# A two-helix minibinder against a Sphingomonas PilZ domain-containing protein

The starting design was a 64-residue minibinder whose two helices lay against a PilZ domain-containing protein from Sphingomonas.

Target sequence: MATPWRRRRLCTLVVGHESSTVALRSVSGSGAQIDTTIVPATGMVVELQHPDAGAIKGRVSAIDADGIRIDFDGGEAAVAFALNAIIADMTA

Starting design: PKSLEEIIDEEIEKISRQADEIDKKWNKLNDGDGDDDDIEEYFEKKEQSILKKANKLKKIFESQ

In silico complex, binder last:
């Protein structure tokens, strides 16, 4: 057995003209918790791209030492994004 | 009182956090344990439970 960990899809966080690979720690229709090395300012509009769930825009609402919180404002689209991301990650 | 939308969204976040915790726990245990059929079955059942919940929530959401 050479791959002992669960496969987890990385997301792309787009901030202005820059992007970075980030880890999705949790997601819902209201937002996401992201582990990231790029730290946008609170209030910035960003885009979160998931390889199997598409892309969604959100706004940075909190910054911690461990990552950032992004709030979504597209209710039905955000719920669909969250569910599709969870399903994809569990079926890797 | 909570709306149905809020209840559904809280459940979505809960299962997403459970999936993250399952991955962390699997990676920690597998680092030292090697192959253990009971542990693999446990995690497979947890994964399938989360997947069933996510698909159920998706069906409910789509029916609104």
């Amino acid at each position: 057995m050479a791959t002992p960990w669960r496969r987890r899809r990385l997301c792309t966080l787009v901030v202005g003209h820059e992007s970075s690979t980030v880890a999705l720690r949790s997601v819902s229709g209201s937002g996401a918790q992201i582990d990231t090395t790029i730290v946008p300012a609170t209030g910035m509009v960003v885009e979160l791209q998931h390889p199997d769930a598409g892309a969604i825009k959100g706004r940075v609402s909190a910054i911690d030492a461990d990552g950032i919180r992004i709030d979504f404002d597209g209710g039905e689209a955000a719920v669909a994004f969250a569910l599709n991301a969870i399903i994809a990650d569990m079926t890797a | 009182p909570k709306s149905l939308e809020e209840i559904i969204d809280e459940e979505i976040e809960k299962i997403s956090r459970q999936a993250d915790e399952i991955d962390k726990k699997w990676n920690k245990l597998n680092d030292g344990d090697g192959d253990d059929d009971d542990i693999e079955e446990y995690f497979e059942k947890k994964e399938q439970s989360i997947l069933k919940k996510a698909n159920k929530l998706k069906k409910i959401f789509e029916s609104q």

Every structure and binding outcome described here was computed, and none was measured experimentally.

Binder helix 1 followed the target's R25–S28 strand and G29–S30 loop. Its D9 and S16 hydrogen-bonded to target backbone, and its D20 formed a salt bridge with target R25. Helix 2 covered target E76–M90, while binder E47 paired with target R6. Each design modified the parent sequence, meaning the best one up to that point.

## Design 1: D9->S + S16->L

Predicted binding was greatly reduced. Binder S9 lost aspartate's hydrogen bonds to target G29 and S30, and L16 traded a hydrogen bond to the target V27 backbone for nonpolar contact. The binder also moved, and the two changes could not be judged separately.

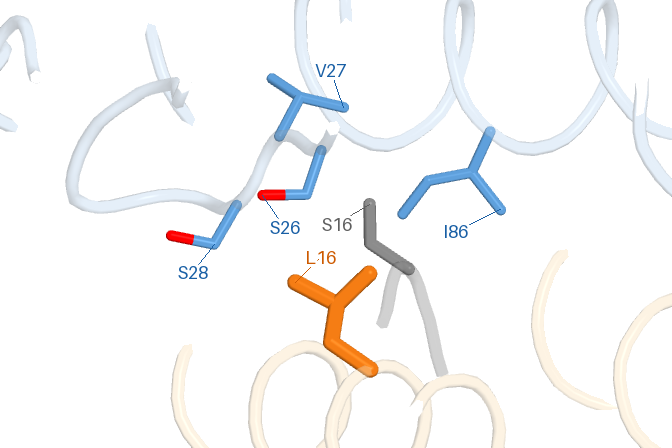
Binder S16->L beside target S26, V27, S28 and I86, with the old side chain gray, the new one orange and target residues blue. Here and below, any dashes link polar atoms that lie close in one sampled model; a bond that most other predictions lack is treated as absent in the text.

## Design 2: E47->Y

This change improved predicted binding and was carried forward. Binder position 47, in helix 2, gave up its salt bridge with target R6 and lay against W5 and R7 as well as M90, surfaces that suit an aromatic ring. Binder D23 also gained a salt bridge with target R7, so the benefit may have been partly indirect.

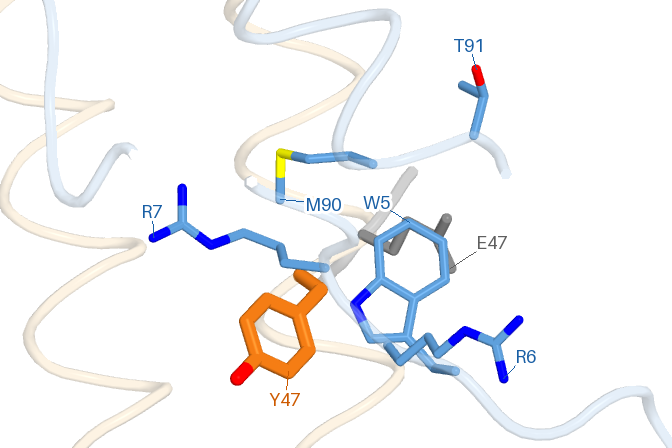
Binder E47->Y near target W5, R6, R7 and M90.

## Design 3: D23->T + L51->I

Predicted binding was essentially unchanged, and the parent sequence stayed. Binder T23 lost the salt bridges with target R7 and R9, while binder position 51 switched contact from target I87 to M90. Those bridges appeared dispensable, unless the second change compensated.

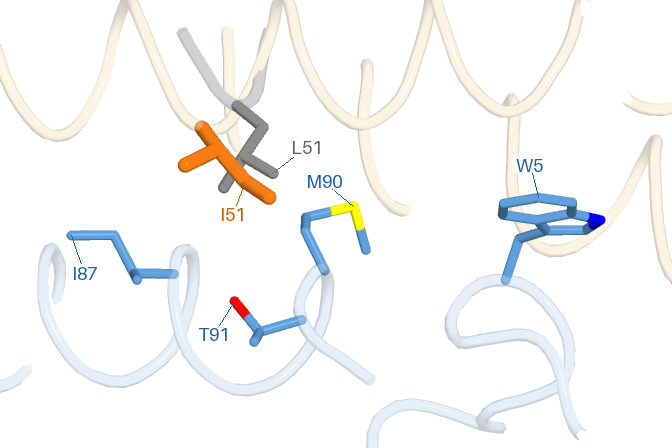
Binder L51->I near target I87 and M90.

## Design 4: D20->S + N55->K

Together these reduced predicted binding. Binder S20 hydrogen-bonded to the backbone of target R25 in place of the salt bridge, and binder K55 made closer contact with target I87. The lost charge pair was a plausible cause, though it was not isolated.

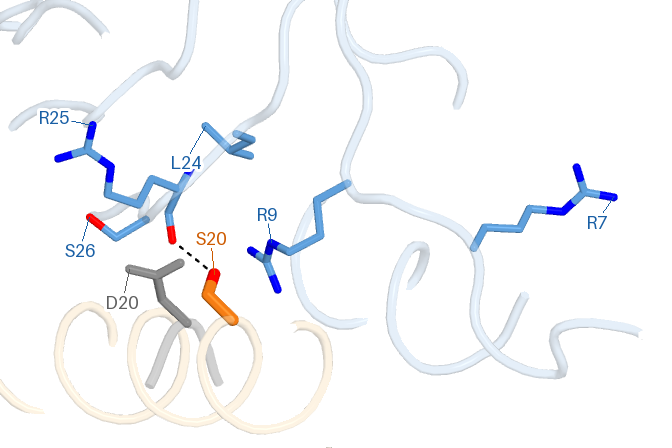
Binder D20->S beside target R25 and S26.

## Design 5: F61->L

Leucine here reduced predicted binding. Near the end of binder helix 2, it still touched target E76, V79 and A80 but no longer reached L83. Binder L57 picked up that contact, yet the broader ring probably covered this helical surface better.

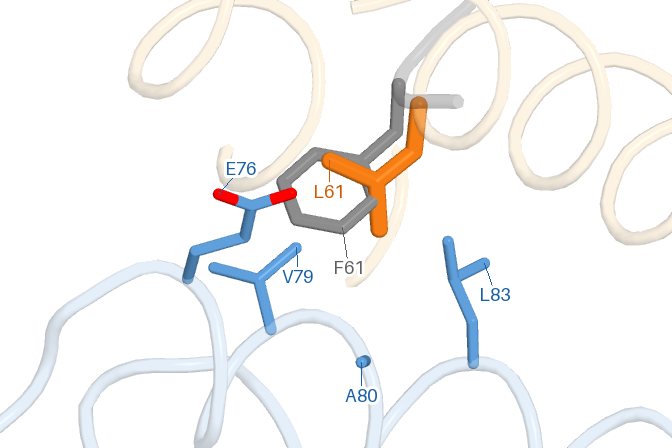
Binder F61->L against target E76, V79, A80 and L83.

## Design 6: D23->E + Q48->N

Predicted binding was reduced with this pair. The longer binder E23 touched target W5 instead of pairing with R7 and R9, while the shorter binder N48 lost W5. Binder A19 and Y47 also lost contact with target R7.

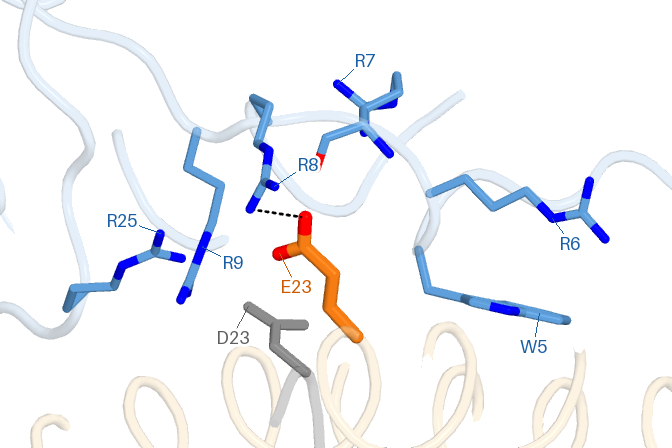
Binder D23->E near target W5, R7 and R9.

## Design 7: S16->A

Removing this hydroxyl sharply reduced predicted binding. Binder S16 had touched target S26 and I86 and hydrogen-bonded to the V27 backbone, whereas alanine made no lasting contact. A methyl group apparently offered neither the bond nor enough reach to replace it.

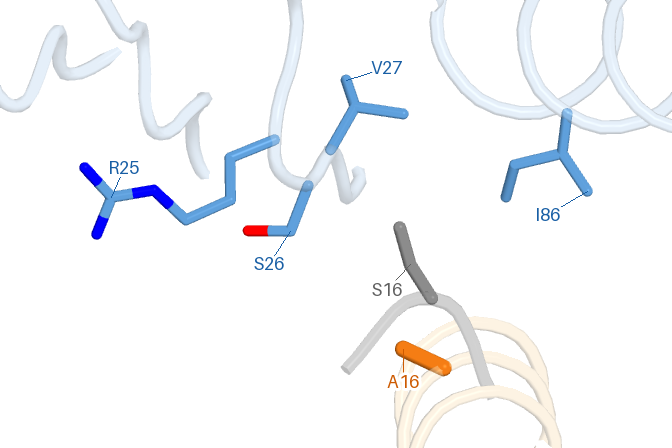
Binder S16->A beside target S26, V27 and I86.

## Design 8: E5->D + Y47->D

Predicted binding stayed about level, so neither change was kept. Binder D5 lost glutamate's contact with target V79 and its hydrogen bond to the E76 backbone. Binder D47 gave up target W5 and R7 but formed salt bridges with R6 and R8, suggesting that this arginine-rich segment could accept a short acid as well as a ring.

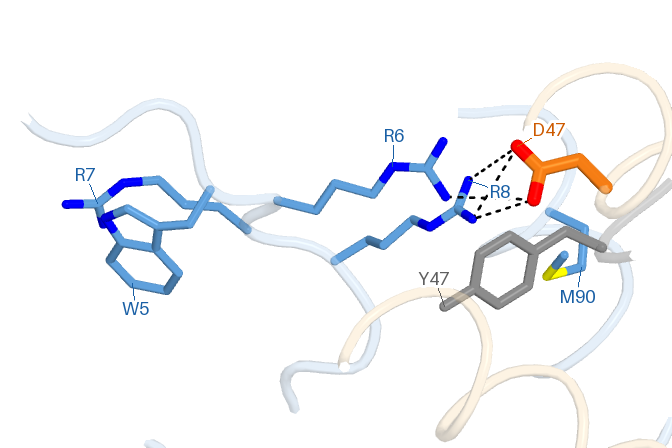
Binder Y47->D near target W5, R6, R7, R8 and M90.

## Design 9: D9->E + D20->S

The combination greatly reduced predicted binding. Binder E9 kept its charge but lost the backbone hydrogen bonds to target G29 and S30, touching V79 instead. Binder S20 lost hold of target R25. Two polar anchors of helix 1 vanished together, leaving their individual costs unclear.

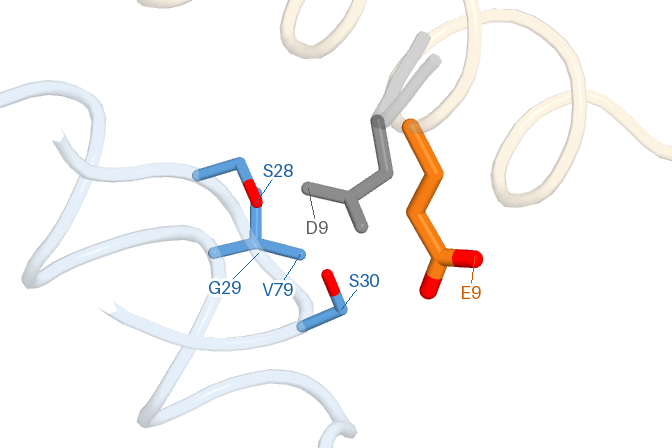
Binder D9->E near target G29, S30 and V79.

## Design 10: D9->L

On its own, this change caused a large reduction in predicted binding. Binder L9 touched target G29 and V79 but could not hydrogen-bond to the loop, and the binder settled differently. Since leucine and aspartate are similar in shape, the polar tip probably mattered.

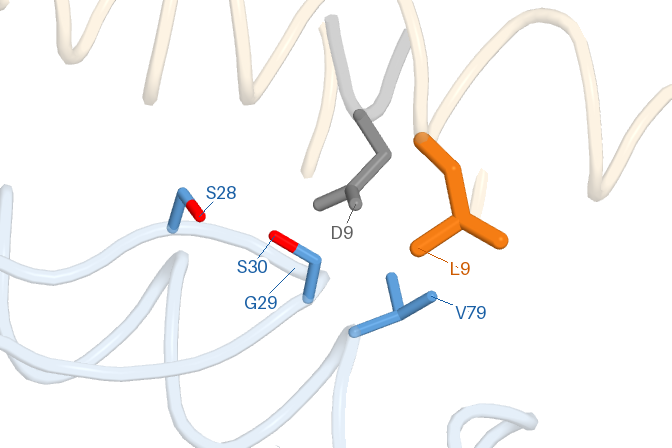
Binder D9->L near target S28, G29, S30 and V79.

## Design 11: I12->E + L57->I

Predicted binding was much reduced. Binder I12 had rested on target S28 and L83. Glutamate added contacts with target V79, A82 and I86 and hydrogen bonds to the G29 and L83 backbone, while binder I57 made firmer contact with L83. Burying a charge among nonpolar residues may have outweighed these gains, although neither change was tested alone.

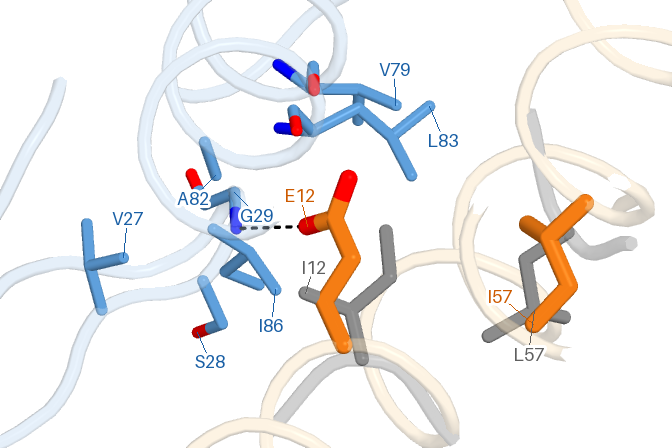
Binder I12->E + L57->I near target S28, V79, A82, L83 and I86.

## Design 12: K58->W

Tryptophan reduced predicted binding. Binder K58 had hydrogen-bonded to target N84 and leaned on I87. The ring touched target A80, L83 and N84 but lost both earlier interactions, suggesting that a flexible chain with a polar tip fitted better.

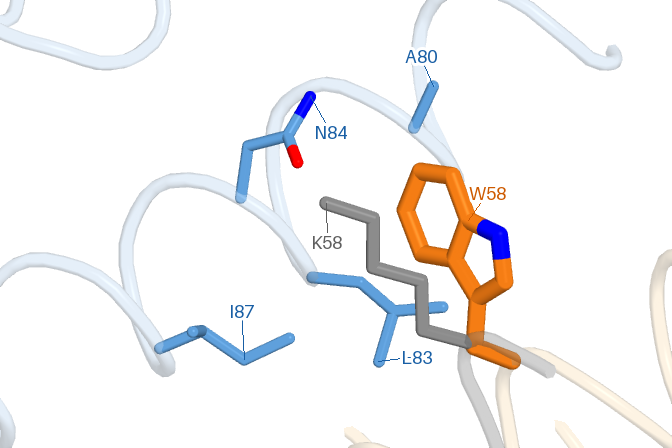
Binder K58->W against target A80, L83, N84 and I87.

## Design 13: S16->M

Predicted binding showed no real change, and serine was retained. Binder M16 lost the hydrogen bond to target V27 but still touched S26 and I86. Its long, flexible chain may have compensated through packing, which alanine could not do.

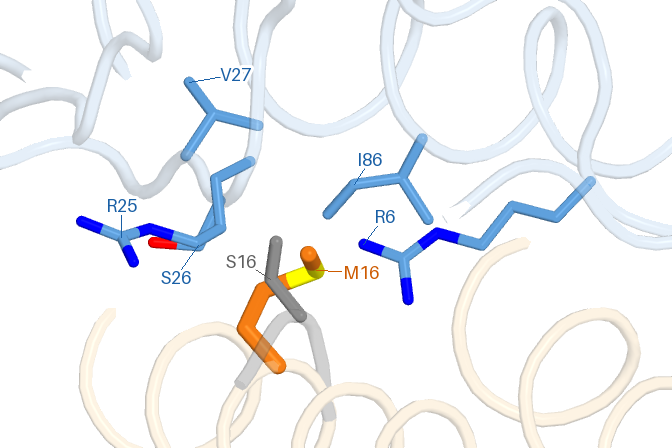
Binder S16->M beside target S26, V27 and I86.

## Design 14: D23->E

Tested alone, this change reduced predicted binding. Binder E23 again left target R7 and R9 for W5, and binder E44 and Q48 lost their W5 contacts. Because design 3 had tolerated losing the salt bridges, disruption by the longer chain seemed the likelier cause.

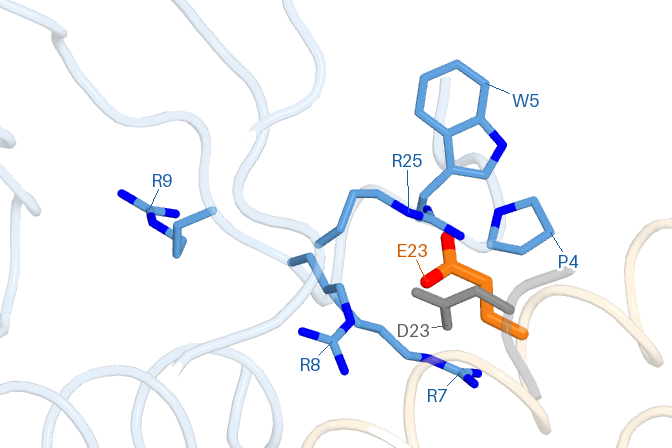
Binder D23->E near target W5, R7 and R9.

## Design 15: D20->Q

A steep reduction in predicted binding followed. Neutral binder Q20 touched target S26 instead of pairing with R25, and binder S16 lost target I86. In this parent sequence, the aspartate apparently helped seat helix 1 along the strand.

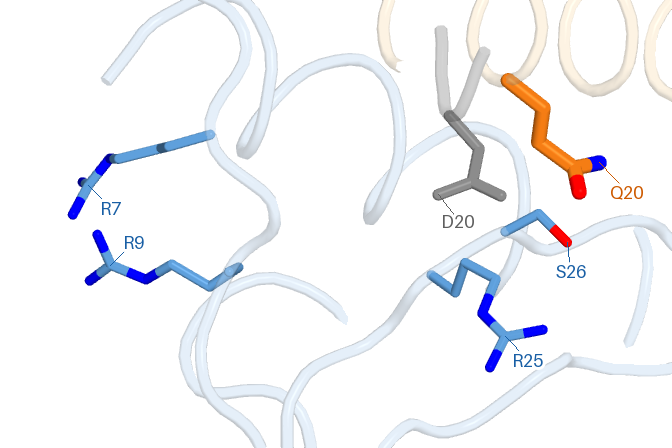
Binder D20->Q beside target R25 and S26.

## Design 16: D9->N + A19->L

This pair improved predicted binding and became the parent sequence. Binder N9 kept hydrogen bonds to the target G29 backbone and to S30, showing that they did not require a charge. Binder L19 reached the hydrophobic target M90, where alanine had touched R7, and binder I15 gained contact with target I86. Either change, or both, could have produced the benefit.

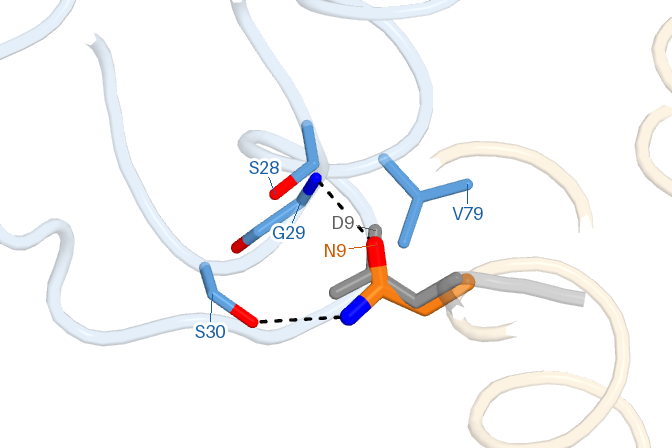
Binder D9->N beside target S28, G29 and S30.

## Design 17: E13->R

Reversing this charge reduced predicted binding. Binder position 13 hydrogen-bonded to target S30 both before and after, so the contacts did not explain the result.

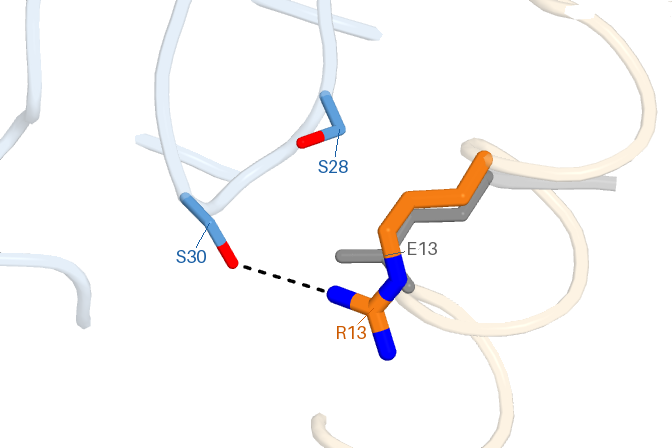
Binder E13->R beside target S28 and S30.

## Design 18: S16->M + D20->L

Predicted binding was about the same, and neither change was adopted. Binder M16 replaced the hydrogen bond to target V27 with packing against S26, V27 and I86. Binder D20 only grazed target R25 in this parent sequence, as did leucine, so there was probably little to lose.

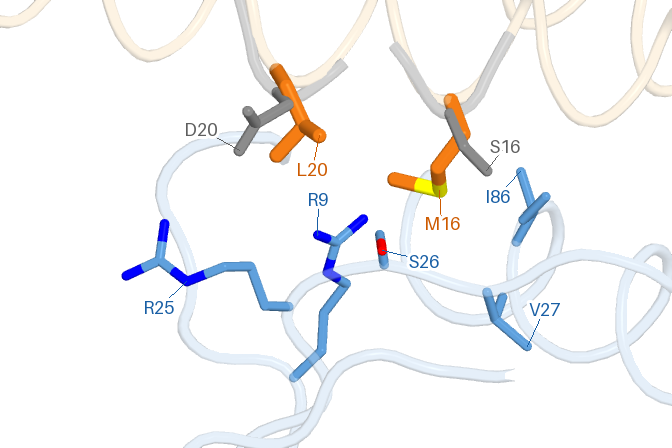
Binder S16->M + D20->L near target R25, S26, V27 and I86.

## The final design

Design 16 was the best overall, carrying E47->Y + D9->N + A19->L. Its predicted binding was improved over the start, and its interface was modelled with confidence.

Final sequence: PKSLEEIINEEIEKISRQLDEIDKKWNKLNDGDGDDDDIEEYFEKKYQSILKKANKLKKIFESQ

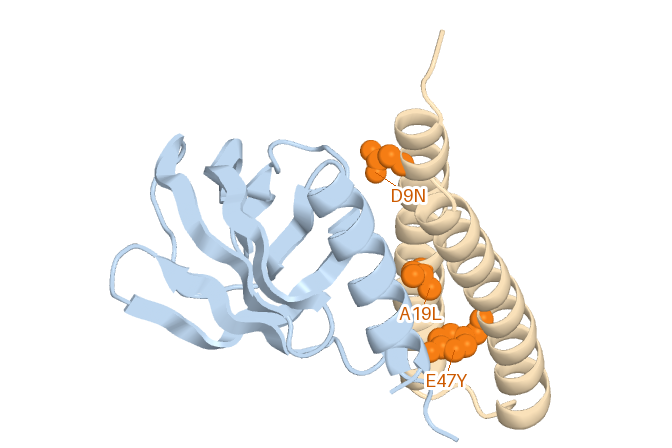
The whole final complex, with the target pale blue, the binder pale orange and side chains that differ from the start shown as orange spheres.

## What this target wants from a binder

Along the target's strand and loop, the predictions favored aspartate or asparagine at binder position 9, hydrogen-bonded to target G29 and S30. Binder position 16 took serine for the target V27 backbone, or methionine for packing. Aspartate at binder position 20 seemed valuable while it paired with target R25, and replaceable once that contact had faded.

Against the target's V79–T91 helix, the favored design presented nonpolar binder residues I12, I15, L19, I50, L51, A54 and F61, though most were not tested singly. Binder K58 supplied a hydrogen bond to target N84. Near target W5 and M90, tyrosine at binder position 47 outperformed glutamate, and aspartate held level in a paired change.

In the binder, the predictions disfavored leucine at 9 or 61, arginine at 13, alanine at 16, glutamine at 20, glutamate at 23 and tryptophan at 58. Serine or glutamate at 9, glutamate at 12, leucine at 16 and serine at 20 also fared poorly, but were tried only alongside other changes.